# Editing a minibinder against a Haladaptatus protein

The target was a halobacterial output domain-containing protein from an unclassified Haladaptatus, and the binder was a helical design of 81 residues. Every structure and binding outcome here was predicted by computer, not measured.

Target sequence: MDTFDTTTEEIGRQAFEHGDIKEYDGYDPITGTLRVRYATDDEESILLSIVGIVAAVSGQEPYSITPLYDVIDAESLLSVLTTARGNDIKVSFTYEGYPITVSSSGEIIVRLTT

Starting binder: SSEEAEFNLALLFMLRLGKIQKYVRKYPEFARYAVYLEEVYEELLRKYNLDDEEDAEEAYAILKETIDEIIEEIEEELRRR

The predicted pose of the binder on its target:
């Protein structure tokens, strides 16, 4: 059995090209997590990356995903992440059934095995 | 590819529509902006060939500019209240 899901790798790579995902680090089978990076100098990149990776890993069209603004206070999330002032701040929540952690250092971690 | 271009366009549309709809829930008079954005999005899908990279880039840029203008207008109207 493959230790990586080739489809998951391709989904992360595709989101990288047109989402605001700056880089993806691939799937970690030990933790069951997918890691991607967003551009820390672009607030919109944070939100687009979150919705983009969740749509990609769930295989849902963006139209069928619960609006992010209905799940969390997206403006407060942006405020905390963009004013970290060198601190490594992490925010965790569940979106479309996936535990997600977003860091002020540019990392998004999605847990695929729930 | 055209699948990636369409995905990214839809992603931008849905994220920003979600923000506008949050304004609409508090201020229903802004529903016209959500309707307008939906109309612009559908016209971009009809008008542009997303298999063509230049068309895809132009469609994305137009959508982003339209969204930015709508949000600025909403926020300016709220500042005047």
């Amino acid at each position: 059995m493959d230790t990586f899901d080739t489809t998951t790798e391709e989904i992360g790579r595709q989101a990288f090209e047109h989402g605001d995902i700056k880089e993806y680090d691939g799937y970690d089978p030990i933790t069951g997590t997918l890691r991607v990076r967003y551009a820390t100098d672009d607030e919109e990149s944070i939100l687009l990356s979150i919705v983009g990776i969740v749509a990609a890993v769930s295989g849902q069209e963006p139209y069928s995903i619960t609006p992010l603004y209905d799940v969390i206070d997206a403006e407060s999330l942006l405020s905390v992440l963009t004013t970290a002032r060198g601190n490594d701040i992490k925010v965790s929540f569940t979106y479309e059934g996936y535990p997600i952690t977003v860091s002020s250092s540019g990392e998004i971690i999605v847990r695929l095995t729930t | 590819s055209s699948e990636e271009a369409e995905f990214n366009l839809a992603l931008l549309f849905m994220l920003r529509l979600g923000k506008i709809q949050k304004y609409v829930r508090k201020y229903p008079e802004f529903a016209r902006y959500a309707v307008y954005l939906e109309e612009v999005y559908e016209e971009l899908l009809r008008k542009y060939n997303l298999d063509d990279e230049e068309d895809a880039e132009e469609a994305y840029a137009i959508l982003k500019e339209t969204i930015d203008e709508i949000i600025e207008e909403i926020e300016e109207e709220l500042r005047r209240r």

The binder's first helix made most of the contacts. Its F7, A10, L11, L12, M14 and L15 covered a largely nonpolar target surface that included L47, L48, V51, P62, Y63 and Y69. Binder Y41, on the second helix, hydrogen-bonded to target Y63, while binder K19, R25 and K64 formed salt bridges with target E75, D70 and E44, respectively.

Each variant changed one binder residue in the parent sequence, meaning the best design up to that point.

## 1. L15->Y

Variant L15->Y showed a large loss in predicted affinity. The leucine had nestled among target L47, L48, L68 and Y69, whereas the tyrosine variant could not be placed reliably. A rigid, hydroxyl-tipped ring probably fitted this greasy hollow poorly.

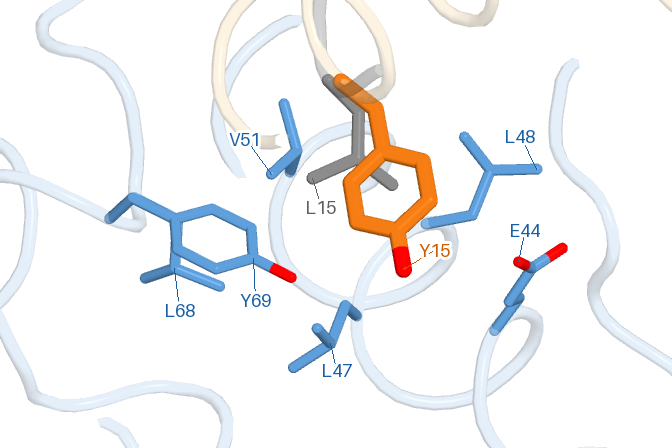
L15->Y near target L47, L48, L68 and Y69, with the old side chain gray, the new one orange and target residues blue. Throughout, dashed lines are the polar contacts of just the one model drawn; some don't hold up in repeat predictions, and the text doesn't count them.

## 2. M14->F

Introduced into this binder, M14->F was neutral for predicted binding. Phenylalanine lay against target P62 and Y63 as methionine had, suggesting room for either hydrophobic shape. Binder A10 and Y41 lost touch with target Y63, while binder R16 gained a hydrogen bond to target Y69. The parent sequence stayed.

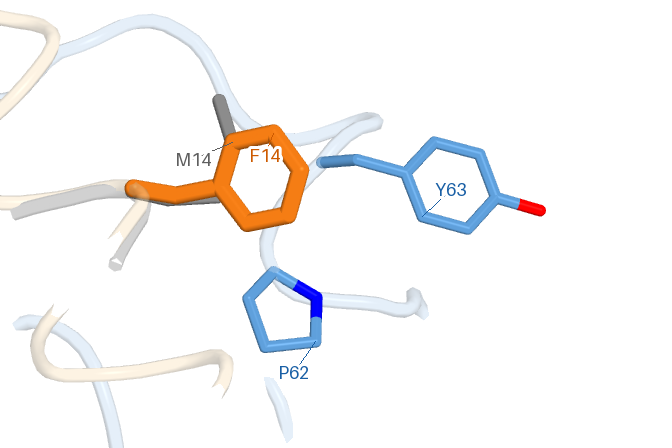
M14->F beside target P62 and Y63.

## 3. L15->F

For L15->F, expected binding was far weaker than the parent's. No dependable binding arrangement emerged to replace leucine's fit against target L47, L48, L68 and Y69. Phenylalanine lacks tyrosine's hydroxyl, so the ring's size and shape looked like the shared problem.

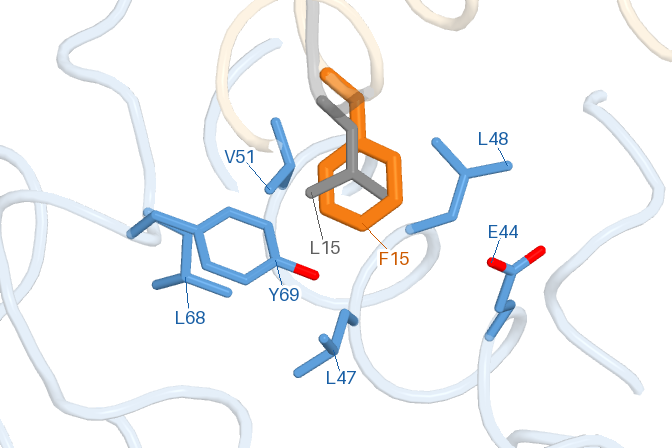
L15->F among target L47, L48, V51, L68 and Y69.

## 4. F7->Y

Between the parent and F7->Y, neither was the better predicted binder. The first-helix ring kept its contact with target P62 but left A55. Binder L11 also lost target L48, and binder R16 gained a hydrogen bond to target Y69. The added hydroxyl seemed tolerable, but the edit was not kept.

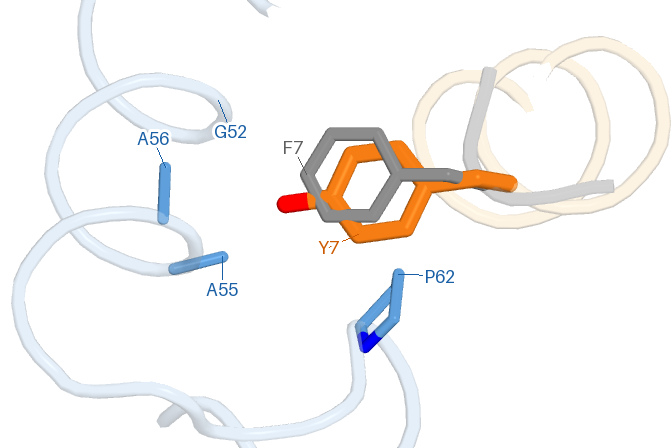
F7->Y near target A55 and P62.

## 5. G18->I

Modelling G18->I suggested far poorer binding. The glycine, in the first helix, had only grazed target P67 and Y69, and with isoleucine the binder found no convincing position. Glycine has no side chain, which may have been what let the helix approach so closely.

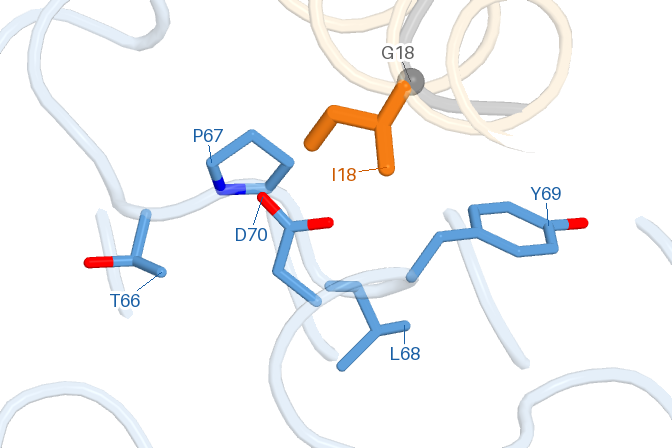
G18->I laid onto the earlier design's pose, near target P67, L68 and Y69.

## 6. Y60->F

Y60->F seemed not to matter for predicted binding. This third-helix tyrosine had just brushed target L48, and phenylalanine made no consistent target contact. The hydroxyl apparently contributed little, and the parent was retained.

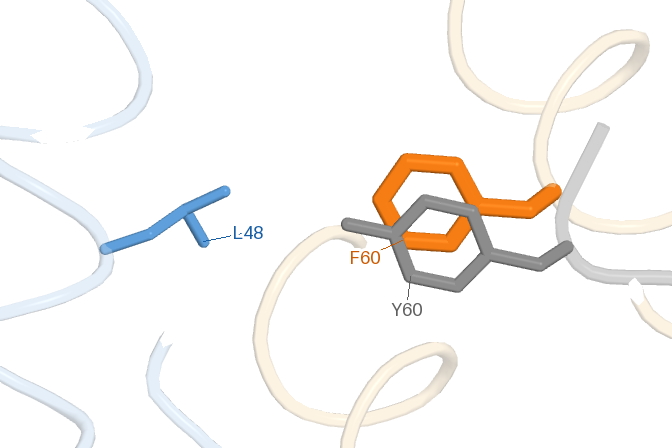
Y60->F near target L48.

## 7. Y41->P

Against the target, Y41->P brought a steep drop in computed affinity. Tyrosine had rested on target Y63 and hydrogen-bonded to it, while proline hardly reached it. Variant 2 had lost those contacts at no overall cost, so the likelier cause was proline, which lacks a backbone NH, disturbing the second helix.

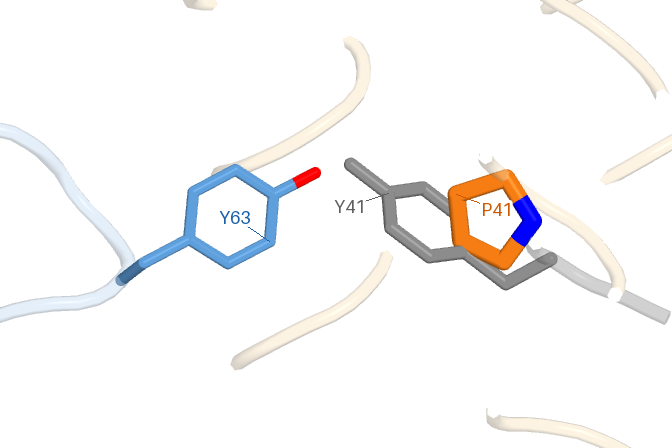
Y41->P beside target Y63.

## 8. L11->Q

L11->Q was a setback for predicted binding. Leucine had sat in the middle of the interface against target L48, V51, G52 and P62, and glutamine touched all four only lightly. Its polar amide probably found little to hydrogen-bond with on this nonpolar patch.

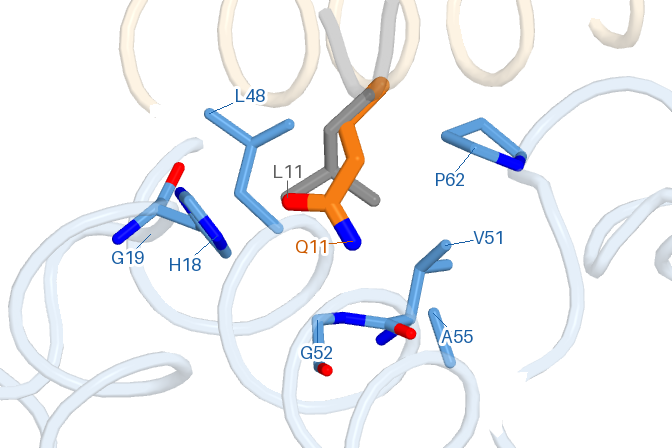
L11->Q facing target L48, V51, G52 and P62.

## 9. G18->L

With G18->L, binding was expected to be much weaker than the parent's. Glycine's glancing contact with target P67 and Y69 again gave way to an uncertain placement. Leucine suits helices better than isoleucine does, so the matching results pointed to a shortage of space.

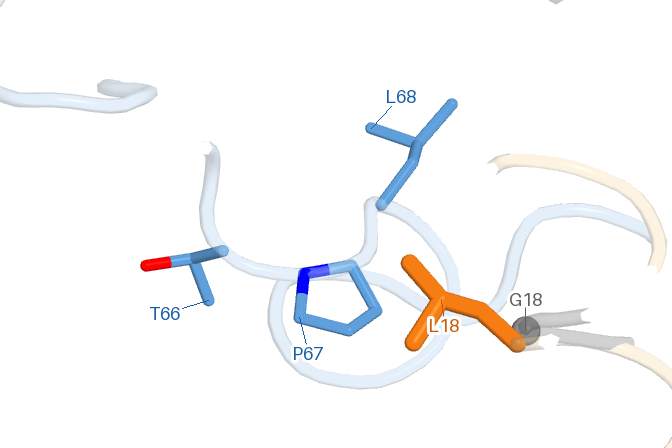
G18->L laid onto the earlier design's pose, near target T66, P67 and L68.

## 10. R16->Y

Of the parent and R16->Y, the better predicted binder was the variant. Arginine had made only faint contact with target E44, whereas tyrosine settled against it. A firm ring surface may have served this first-helix position better than a flexible charge, even though binder A10 and Y41 lost their contacts with target Y63. This variant became the parent sequence.

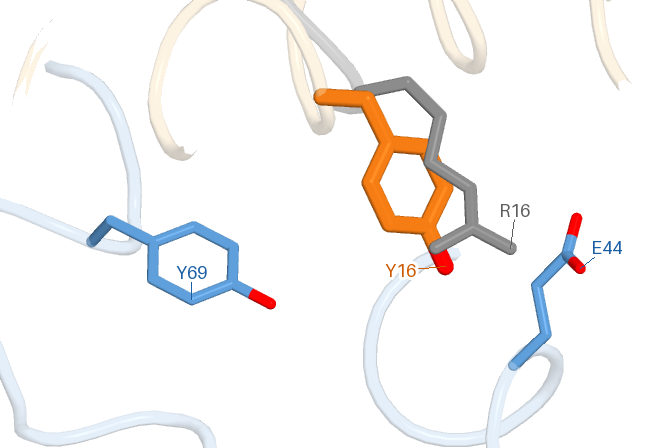
R16->Y with target E44 and Y69.

## 11. K19->M

The model suggested poorer binding for K19->M. Lysine, on the first helix, had leaned on target Y69 and formed a salt bridge with target E75. Methionine preserved only the Y69 contact, implying that the positive charge mattered as well as the long hydrocarbon stem.

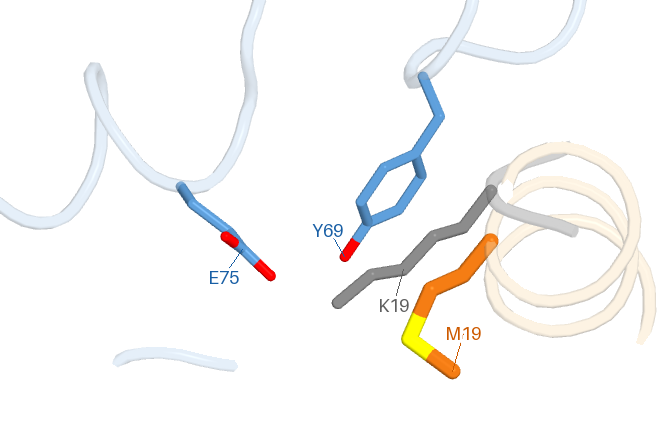
K19->M beside target Y69 and E75.

## 12. K19->V

K19->V appeared to hurt predicted binding badly, and the complex could not be modelled with confidence. Short, branched and uncharged, valine was presumably unable to reproduce lysine's reach along target Y69 or its pairing with target E75.

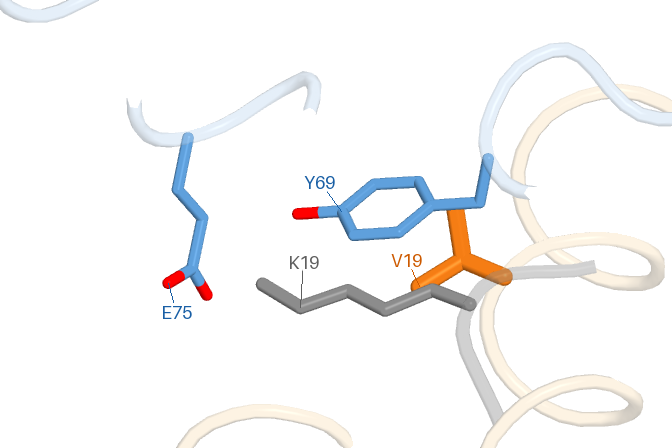
K19->V near target Y69 and E75.

## 13. L15->M

Variant L15->M suffered a large loss in modelled affinity. Methionine kept target L47, L48 and Y69 but traded L68 for V51. Binder A10 regained target Y63, and binder E4 came near the like-charged target E17. These shifts did not fully explain so large a loss, though leucine's branched shape may have been important.

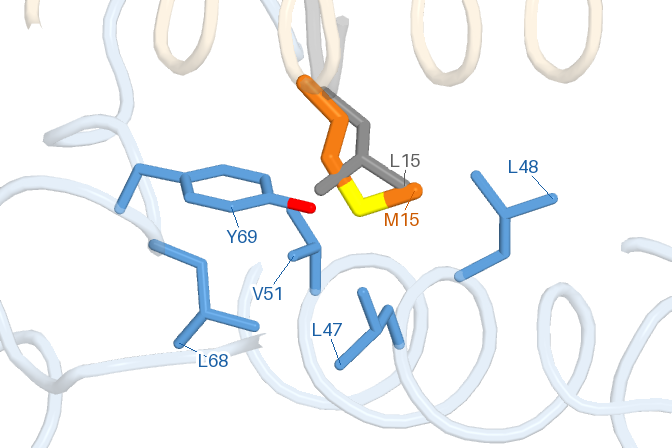
L15->M among target L47, L48, V51, L68 and Y69.

## 14. K19->W

K19->W was a major setback for predicted binding. Tryptophan still lay on target Y69 and replaced the E75 salt bridge with a hydrogen bond. Binder K22 took up a salt bridge with E75, and binder F7 and F13 gained target G52 and Y63, respectively. The contacts alone did not account for the drop, but all three replacements for K19 had removed its charge.

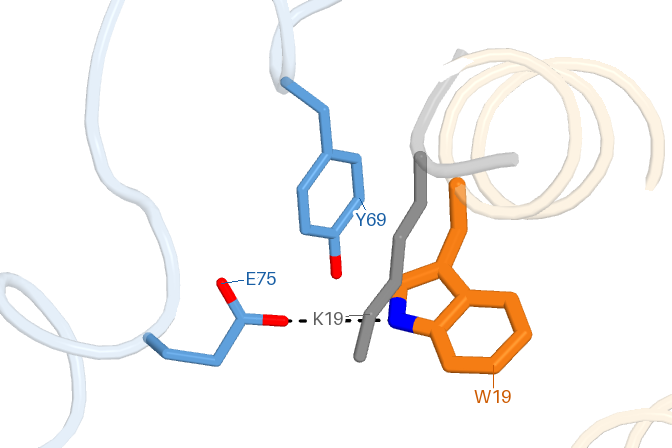
K19->W beside target Y69 and E75.

## 15. Y41->H

For Y41->H, expected binding was stronger than the parent's. In this parent, Y41 no longer held any stable contact with the target. Histidine restored both the hydrogen bond and the close fit with target Y63, which binder A10 and F13 now touched too. The smaller polar ring may have let these neighbors gather around Y63. The new parent sequence carried R16->Y + Y41->H.

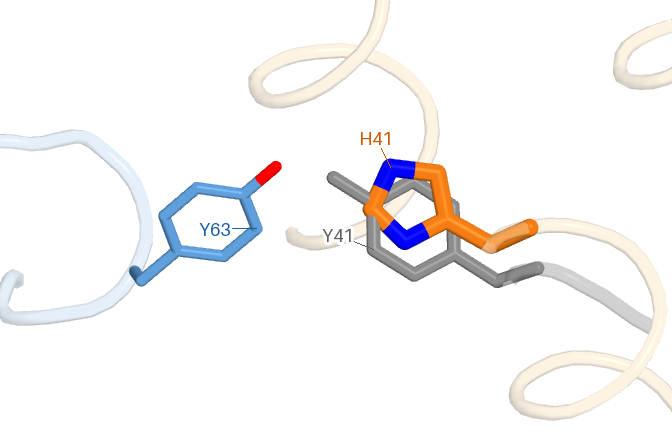
Y41->H beside target Y63.

## 16. L15->A

Set beside L15->A, the parent was the better predicted binder. Alanine kept only target L47, giving up L48, L68 and Y69. Binder Y16 reached target L47 and binder Y60 reached target T3, while binder N8 lost target T8. Alanine likely left the hollow underfilled, consistent with a site that needed leucine's particular size and shape.

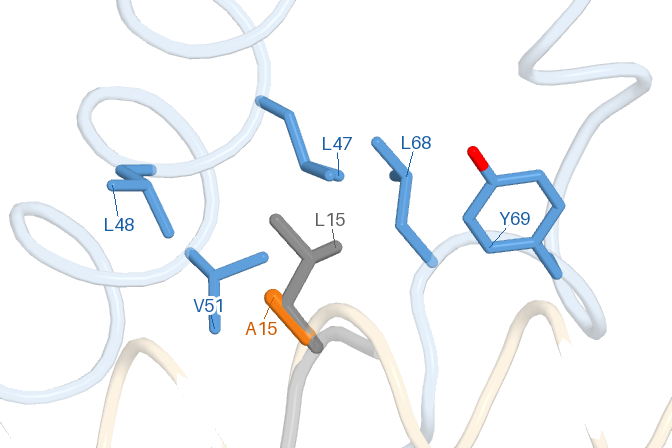
L15->A facing target L47, L48, V51, L68 and Y69.

## 17. E4->R

Modelling E4->R suggested essentially unchanged binding. Near the binder's N-terminus, glutamate had been lying against target G12 and R13. Arginine instead met target E17 and hydrogen-bonded to its backbone. Binder K22 gained target Y69, but binder E3, F7 and N8 lost target F16, G12 and T8, respectively. The exchanges may have cancelled out, and the parent stayed.

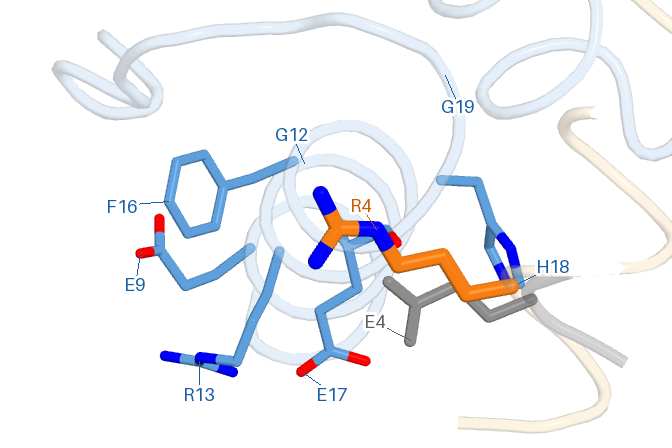
E4->R near target G12, R13, F16 and E17.

## 18. F7->W

F7->W seemed to make little difference to predicted binding. Tryptophan kept target G12, A55 and P62, added A56, and lost I11 and F16. Binder K22 gained target Y69 and binder N8 lost target T8. As with tyrosine, a different ring appeared acceptable without offering an advantage, so phenylalanine remained.

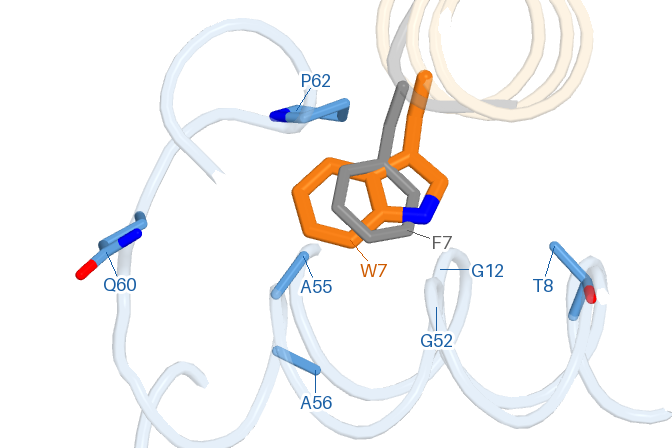
F7->W among target G12, A55, A56 and P62.

## The final design

The best design overall was variant 15, carrying R16->Y + Y41->H. Its predicted binding was far better than the starting design's, and its interface was modelled with confidence. In that complex, binder Y16 also hydrogen-bonded to target E44.

Final binder: SSEEAEFNLALLFMLYLGKIQKYVRKYPEFARYAVYLEEVHEELLRKYNLDDEEDAEEAYAILKETIDEIIEEIEEELRRR

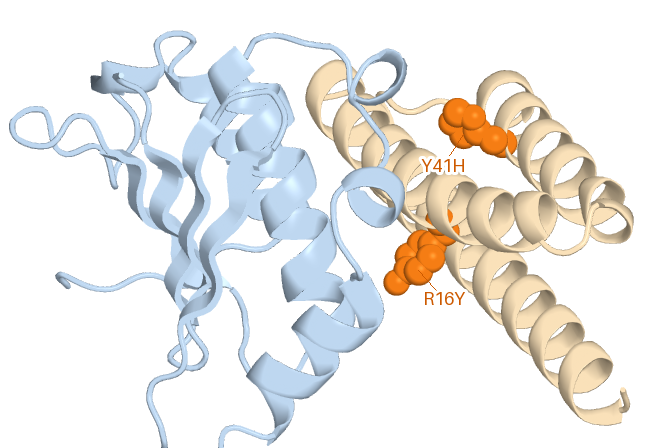
The final complex, with the target pale blue, the binder pale orange and the side chains that differ from the start as orange spheres.

## What this target wants

The predictions favored a closely fitted hydrophobic face on the binder's first helix. Its center was L11, over target V51, G52 and P62, and L15, among target L47, L48, L68 and Y69. The flanks were more forgiving, accepting any of three aromatic rings at binder position 7 and methionine or phenylalanine at 14.

Around that core, the models preferred glycine at binder position 18, lysine at 19 to pair with target E75, tyrosine at 16 against target E44, and histidine at 41 against target Y63. The salt bridges from binder R25 and K64 persisted but were never tested, and the edits at positions 4 and 60 made little difference.

The predictions argued against a polar side chain like glutamine at binder position 11, departures from leucine at 15, bulk at 18, uncharged replacements at 19, and proline in the helix at 41.